Scientist: The target is bacterial excinuclease ABC subunit C, possibly a single domain of it: MFFYIYVLESIKDGKRYIGYTNNLKKRIEEHKKGMSFSTKFRLPFELAYFEGCKNIEDAKRRENYLKTTQGRRFLGLRLQEHKRHKTAFGSGS

The starting nanobody, numbered sequentially rather than by an antibody scheme, is: QVQLVESGGGLVQAGGSLRLSCAASGFLSRNYIMGWYRQAPGKEREFVAAIETRSGTTYYADSVKGRFTISRDNAKNTVYLQMNSLKPEDTAVYYCAVAAEDPGNDDVWSDYWGQGTQVTVSS

Structure prediction before any mutation:
Amino acid sequence: MFFYIYVLESIKDGKRYIGYTNNLKKRIEEHKKGMSFSTKFRLPFELAYFEGCKNIEDAKRRENYLKTTQGRRFLGLRLQEHKRHKTAFGSGS
Amino acid sequence: QVQLVESGGGLVQAGGSLRLSCAASGFLSRNYIMGWYRQAPGKEREFVAAIETRSGTTYYADSVKGRFTISRDNAKNTVYLQMNSLKPEDTAVYYCAVAAEDPGNDDVWSDYWGQGTQVTVSS
Repeated sequence: MFFYIYVLESIKDGKRYIGYTNNLKKRIEEHKKGMSFSTKFRLPFELAYFEGCKNIEDAKRRENYLKTTQGRRFLGLRLQEHKRHKTAFGSGS
Repeated sequence: QVQLVESGGGLVQAGGSLRLSCAASGFLSRNYIMGWYRQAPGKEREFVAAIETRSGTTYYADSVKGRFTISRDNAKNTVYLQMNSLKPEDTAVYYCAVAAEDPGNDDVWSDYWGQGTQVTVSS
């Protein structure tokens, strides 16, 4: 069984939510229903990234890492082309 | 980490009132939202009410508008839920929740949840 670490980006404010789950599809639907307090008022979200591993403790540690300054830098580099395309479409200034 | 302590639950007759409290301690960013969810047996957890800490803006589920009032004591990092005109369908475990920016990465928000307090409304 895989555990997924996932990154949502708010279309409304451009900021993130990071979590882990063993059922990514179900968890994304829960966010859309407003069942997570930290995403309810910032809908809609886009799923921007996810990773999988087979141990829940590895997933928890990875989730915490991605919430750090170093994890923010990792995501910036990992998603550089995705962000470049979004900035080209989303920037009017 | 944030720690949340709820209080004020109990048994009350329909038409009655209860006041829930939730005190937050630990690290909190300048900008966070506090509020309440509830879960009845066999149902999904549902939103009840929330208040933004800086603006004071409040939000209510349609099912509680006009009956419930959320308020905040900024000095104590505490929110209150005044529940009036209670109905049997308000019976649930009420959970305090905080949405706040992470201390190490202000680009990310996280949830923090209390252990819950039982509210039972008898007919």

Colleague: All structures and binding effects here are inferred by computation, not measured.

Scientist: Assume we swap the binder's D to H at position 111. Is binding predicted to drop?

Colleague: Yes, it is. In CDR3, D111 hydrogen-bonds to target S36 and S38 and to the backbone of F37 and S38. Histidine probably cannot reproduce that carboxylate network, and the variant has no reliable placement on the target. We keep the starting design.

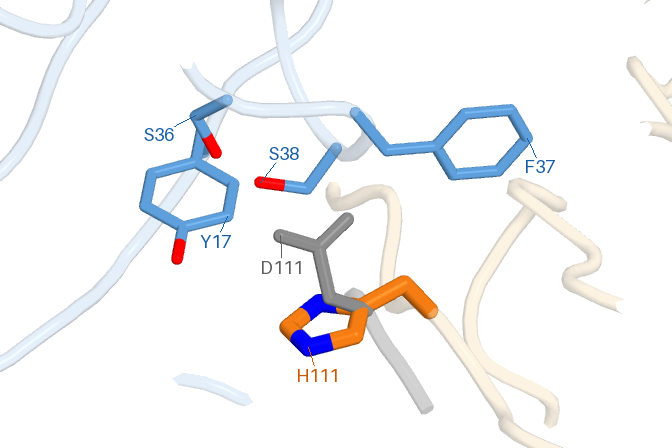
D to H at position 111 near target Y17, S36, F37 and S38, with the old side chain gray, the new one orange and target residues blue. Here and below, any dashes link polar atoms that lie close in one sampled model; only those that persist from model to model count as bonds in the text.

Scientist: Would Y to N at position 59, N to D at 105 and V to M at 108 together change binding?

Colleague: Yes, it's predicted to be weaker. The original residues rest against target F41, the K67 and R72 pair, and I18, respectively. The variant's position is uncertain, and no single swap can be blamed.

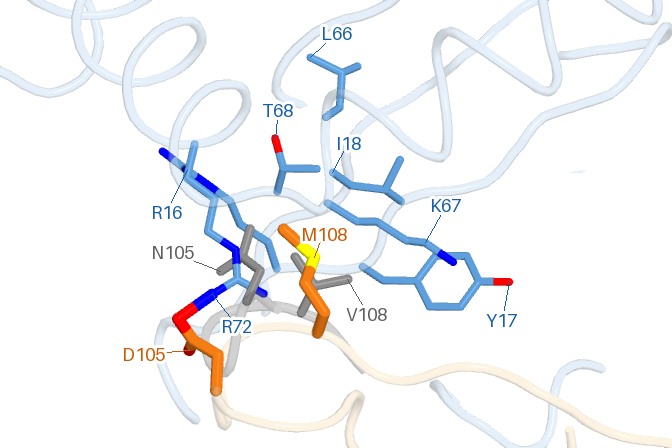
V to M at position 108 and N to D at 105, near target I18, K67 and R72.

Scientist: How do I to D at position 33, Y to R at 59 and D to P at 106 affect binding?

Colleague: They boost predicted binding greatly, making this the best design so far. Binder positions 33 and 59 still meet target F37 and F41, respectively. P106 keeps a backbone hydrogen bond to target K15 but gives up the salt bridge to R72. Binder R45 gains a hydrogen bond to the backbone of target M35, while salt bridges to K15 and R16 disappear. Proline may stiffen CDR3 helpfully, but the contacts don't explain so large a gain. All three swaps carry forward.

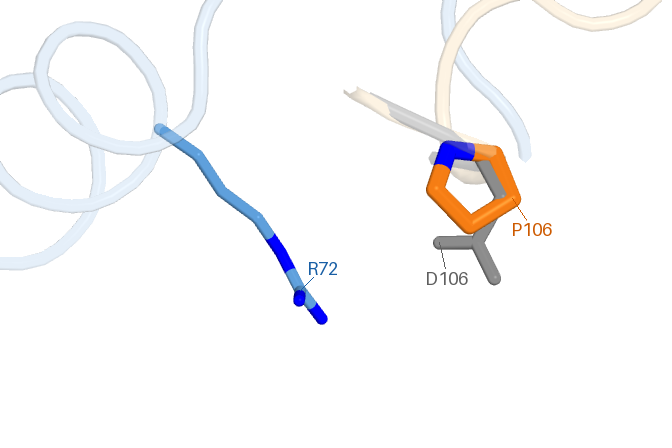
D to P at position 106, with target R72.

Scientist: Suppose we add N to F at position 105. Is binding expected to fall?

Colleague: Yes, sharply. Binder N105 lies against target K67 and R72, and with phenylalanine no dependable complex emerges. A bulky, nonpolar ring may fit poorly beside those charged residues.

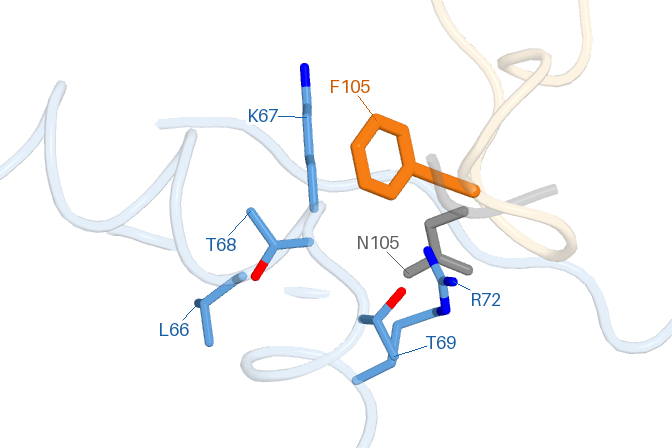
N to F at position 105, near target K67, T68 and R72.

Scientist: Would A to D at position 97 bind any differently from the best design so far?

Colleague: Yes, far more weakly in the prediction. Binder A97 helps cradle the ring of target F37. Burying a charge there is probably costly, though the new arrangement is too uncertain to inspect.

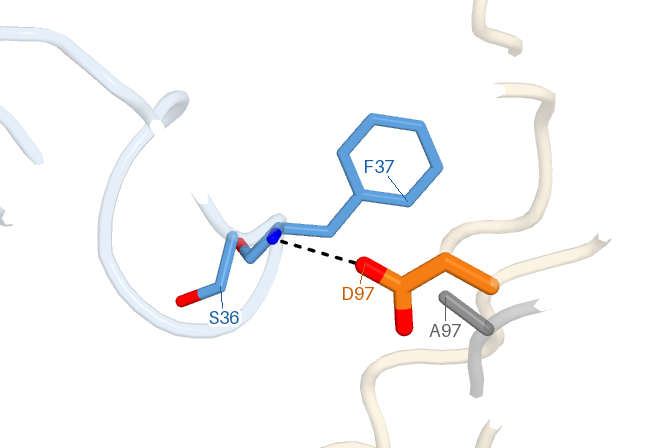
A to D at position 97, beside target S36 and F37.

Scientist: Briefly, what does D to Y at position 111 do?

Colleague: It severely erodes predicted binding, leaving no trustworthy placement. Like histidine, tyrosine puts a ring where a compact carboxylate bonds to the target's S36 to S38 loop, which suggests that size and hydrogen-bond geometry matter here.

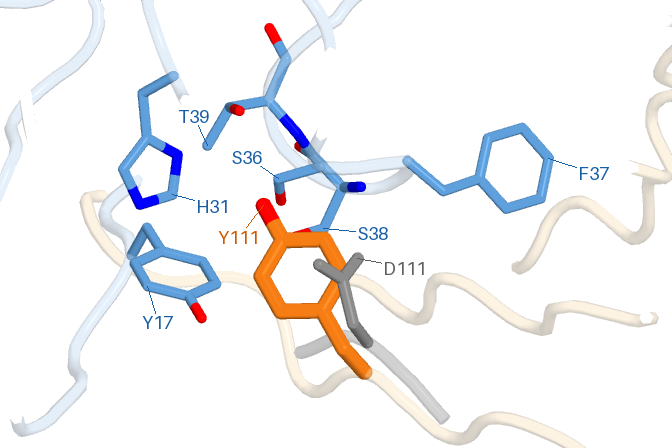
D to Y at position 111, laid onto the earlier design's pose, near target S36, F37 and S38.

Scientist: Assume N to W at position 105. Does predicted binding drop?

Colleague: Yes, steeply. Tryptophan keeps contact with target K67 but loses R72, and binder P106 loses its backbone bond to target K15. New backbone bonds from binder S110 and D111 to target S38 apparently don't compensate.

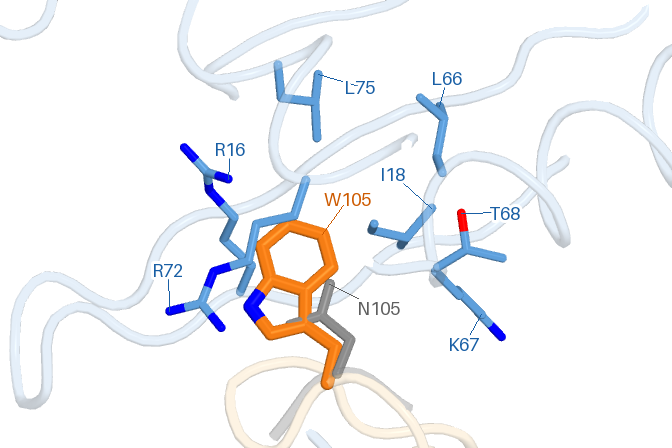
N to W at position 105, near target L66, K67, T68 and R72.

Scientist: Would A to L at position 97, N to E at 105 and W to L at 109 make a difference?

Colleague: Yes, much weaker binding is predicted, with no clear docking arrangement. The swaps enlarge the side chain facing target F37, lengthen and charge the one by K67 and R72, and remove the ring against K15 and R42. Any of these could contribute.

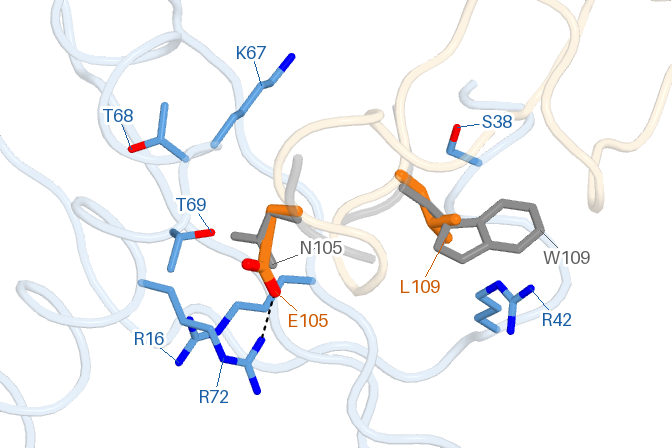
W to L at position 109 and N to E at 105, near target R16, R42, K67 and R72.

Scientist: What comes of G to R at position 104, S to K at 110 and D to H at 111?

Colleague: Predicted binding falls heavily, and the complex is unresolved. Binder G104 bonds through its backbone to target T69, while S110 only grazes target S38 and K67. Added positive charge may suit this basic surface poorly, but histidine at 111 is already unfavorable alone in the starting design.

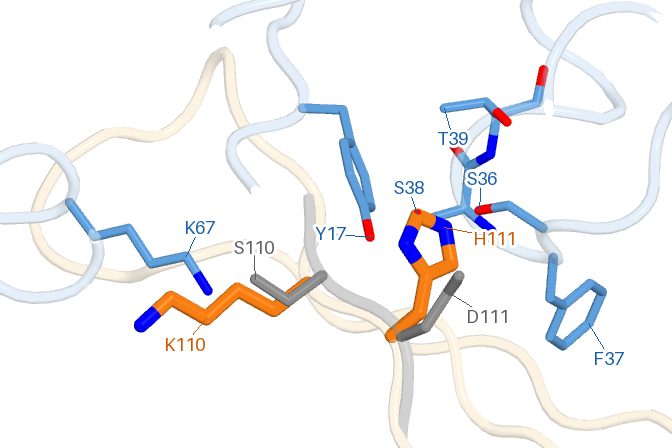
D to H at position 111 and S to K at 110, laid onto the earlier design's pose, near target S36, F37, S38 and K67.

Scientist: Suppose we introduce D to N at position 102. Is binding predicted to drop?

Colleague: No, it's predicted to rise. Aspartate only brushes target K67, whereas asparagine settles against it, and binder N105 gains contact with target T68. Fit seems to matter more here than an opposite charge. N102 joins the best design so far.

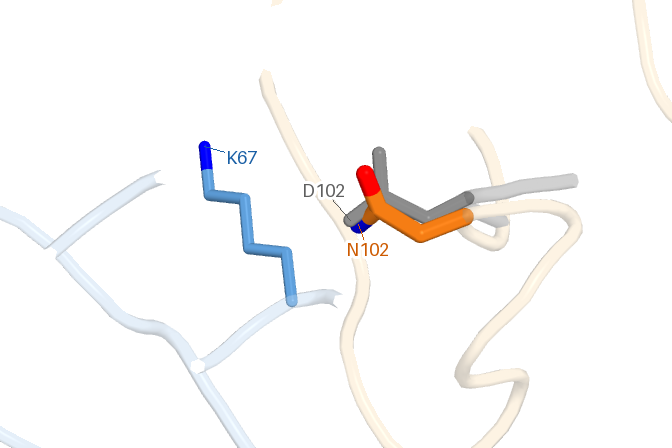
D to N at position 102, beside target K67.

Scientist: Would S to Q at position 110 alter binding?

Colleague: No, the prediction is essentially level. The hydrogen bond to target K67 goes, as do the contacts just gained, but binder D107 forms a salt bridge with target R16 and binder V108 reaches K67. These may cancel out. We keep S110.

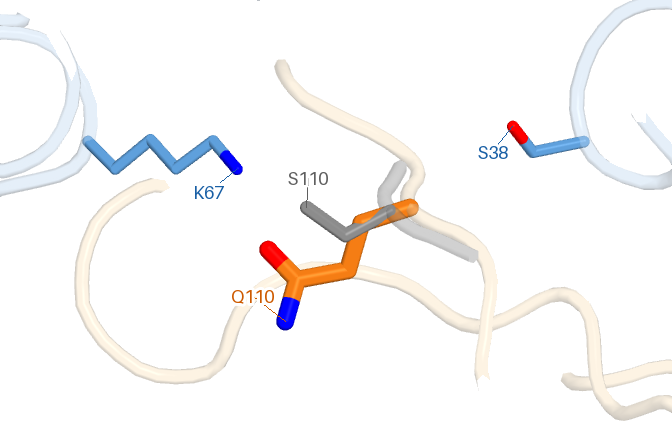
S to Q at position 110, with target S38 and K67.

Scientist: How does R to S at position 54 change things?

Colleague: It improves predicted binding, and S54 enters the best design so far. Neither residue at this CDR2 position touches the target consistently, so contacts don't explain it. Shedding positive charge when facing a basic site is one possibility.

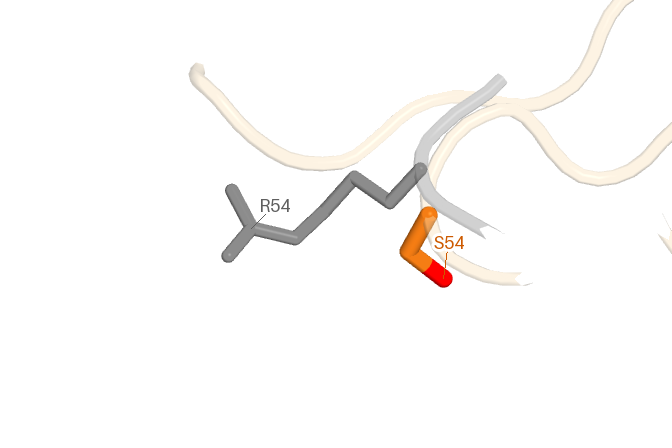
R to S at position 54, with no target residue close enough to draw.

Scientist: Assume N to G at position 105. Should we expect weaker binding?

Colleague: Yes, much weaker in the model. Binder N105 now hydrogen-bonds to the backbone of target L66 and nestles against K67, T68 and R72. Glycine retains only glancing contact, and binder G104 loses its backbone pairing with target T69. Given the aromatic variants too, this spot seems to need a modest polar side chain.

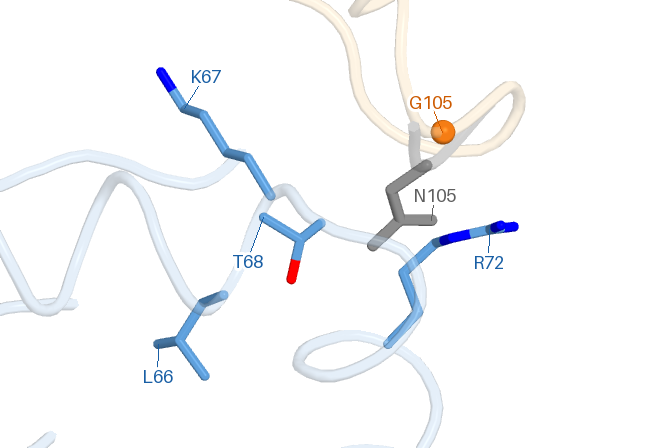
N to G at position 105, near target L66, K67, T68 and R72.

Scientist: Would G to N at position 35 affect binding?

Colleague: Yes, it's predicted to be far weaker, with no settled placement. Binder G35 lies just within reach of target F37, so its lack of a side chain may leave room for that ring.

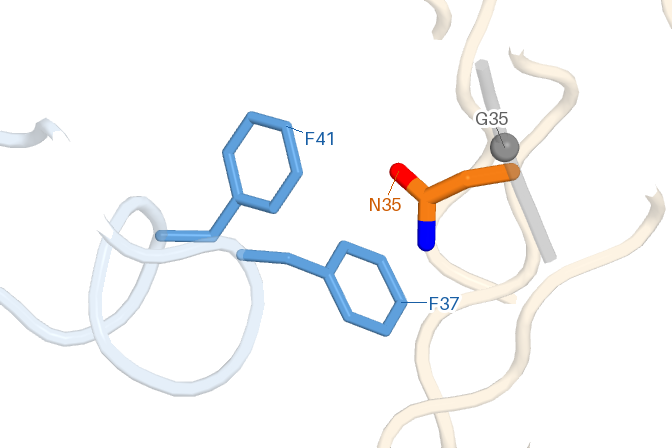
G to N at position 35, with target F37 and F41.

Scientist: Explain the effect of D to I at position 33, R to Y at 59 and P to D at 106.

Colleague: Restoring these starting residues greatly erodes predicted binding. Binder I33 touches target F37 and F41, Y59 still meets F41, and binder D106 and D107 regain salt bridges to target R72 and R16. However, binder E44 loses its bridge to target K33, and V108 and W109 lose contact with target R16 and K15, respectively. This supports the earlier trio as a set, without singling out a member.

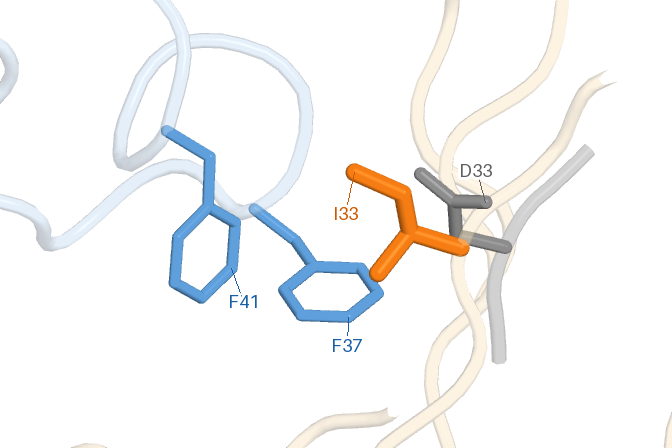
D to I at position 33, beside target F37 and F41.

Scientist: With N to L at position 102, is binding predicted to drop?

Colleague: Yes, it is. Leucine still lies against target K67, but binder S110 loses its hydrogen bond to that lysine, G104 its backbone pairing with target T69, and N105 its contact with target T68. The neutral amide may position the loop better than either leucine or aspartate.

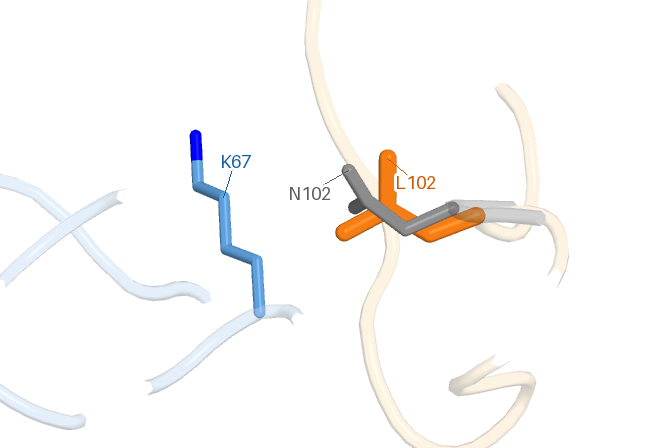
N to L at position 102, beside target K67.

Scientist: Would D to N at positions 33 and 107, plus S to N at 110, bind differently?

Colleague: Yes, far more weakly by prediction. Binder N33 still touches target F37, and N110 still bonds to target K67. N107 keeps its backbone pairing with target R16 but cannot form the salt bridge to R72. That lost charge is a plausible cause, though it isn't isolated, and binder N105 also loses its bond to target L66.

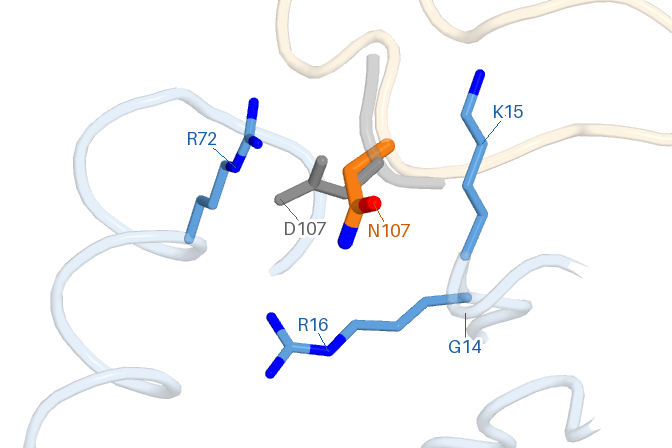
D to N at position 107, near target K15, R16 and R72.

Scientist: What does G to I at position 35 do?

Colleague: It cuts predicted binding sharply. Isoleucine gains contact with target F37, but binder Y37 loses its hydrogen bond to the backbone of target G34 and its contacts with M35 and F37. As with asparagine, a side chain here probably takes space the target's ring needs.

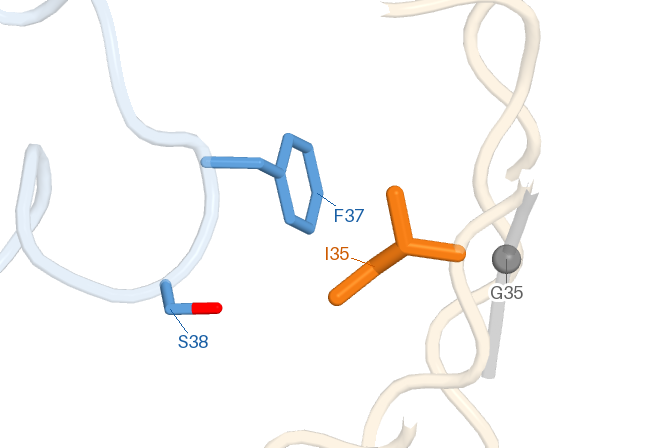
G to I at position 35, with the old binder laid onto the new pose, near target F37 and S38.

Scientist: Assume W to Y at position 109, S to Y at 110 and D to Q at 111. Does predicted binding fall?

Colleague: Yes, a long way, and no credible arrangement emerges. The original stretch pairs with the backbone of target R16, leans on K15 and R42, and hydrogen-bonds to K67 and the S36 to S38 loop. Losing binder D111 may be enough, but the other swaps could contribute.

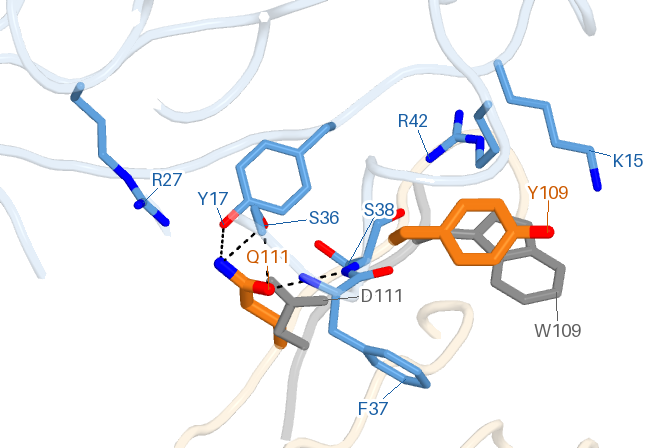
D to Q at position 111 and W to Y at 109, near target K15, S36, F37, S38 and R42.

Scientist: Which design comes out best overall?

Colleague: The one carrying D33, S54, R59, N102 and P106, predicted to bind far better than the start, with a confidently modelled interface: QVQLVESGGGLVQAGGSLRLSCAASGFLSRNYDMGWYRQAPGKEREFVAAIETSSGTTRYADSVKGRFTISRDNAKNTVYLQMNSLKPEDTAVYYCAVAAENPGNPDVWSDYWGQGTQVTVSS

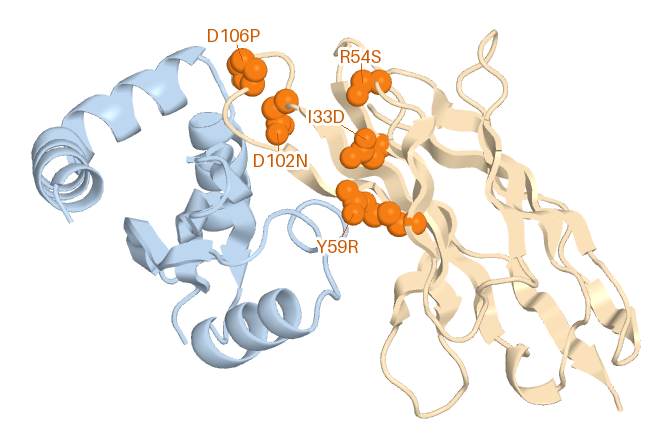
The whole final complex, target pale blue and binder pale orange, with side chains that differ from the start as orange spheres.

Scientist: So what does this target want from a binder?

Colleague: The predictions favor a roomy, largely nonpolar cradle for target F37, built from binder Y37, A50, A97, A99 and W113, with glycine at 35. Alongside it, binder F47 and R59 meet target F41, and binder E44 pairs with target K33.

In CDR3, they favor aspartate at 111 for the target's S36 to S38 loop, and asparagines at 102 and 105 around target K67. Binder G104, D107 and W109 supply backbone pairing, with D107 also bridging to target R72. Binder D33, R59 and P106 are favored as a group, and serine over arginine at 54.

They argue against side chains at binder position 35, negative charge at 97, leucine at 102, rings at 105 or 111, and glycine at 105. A new contact seems worth little here if it displaces the hydrogen bonds around it.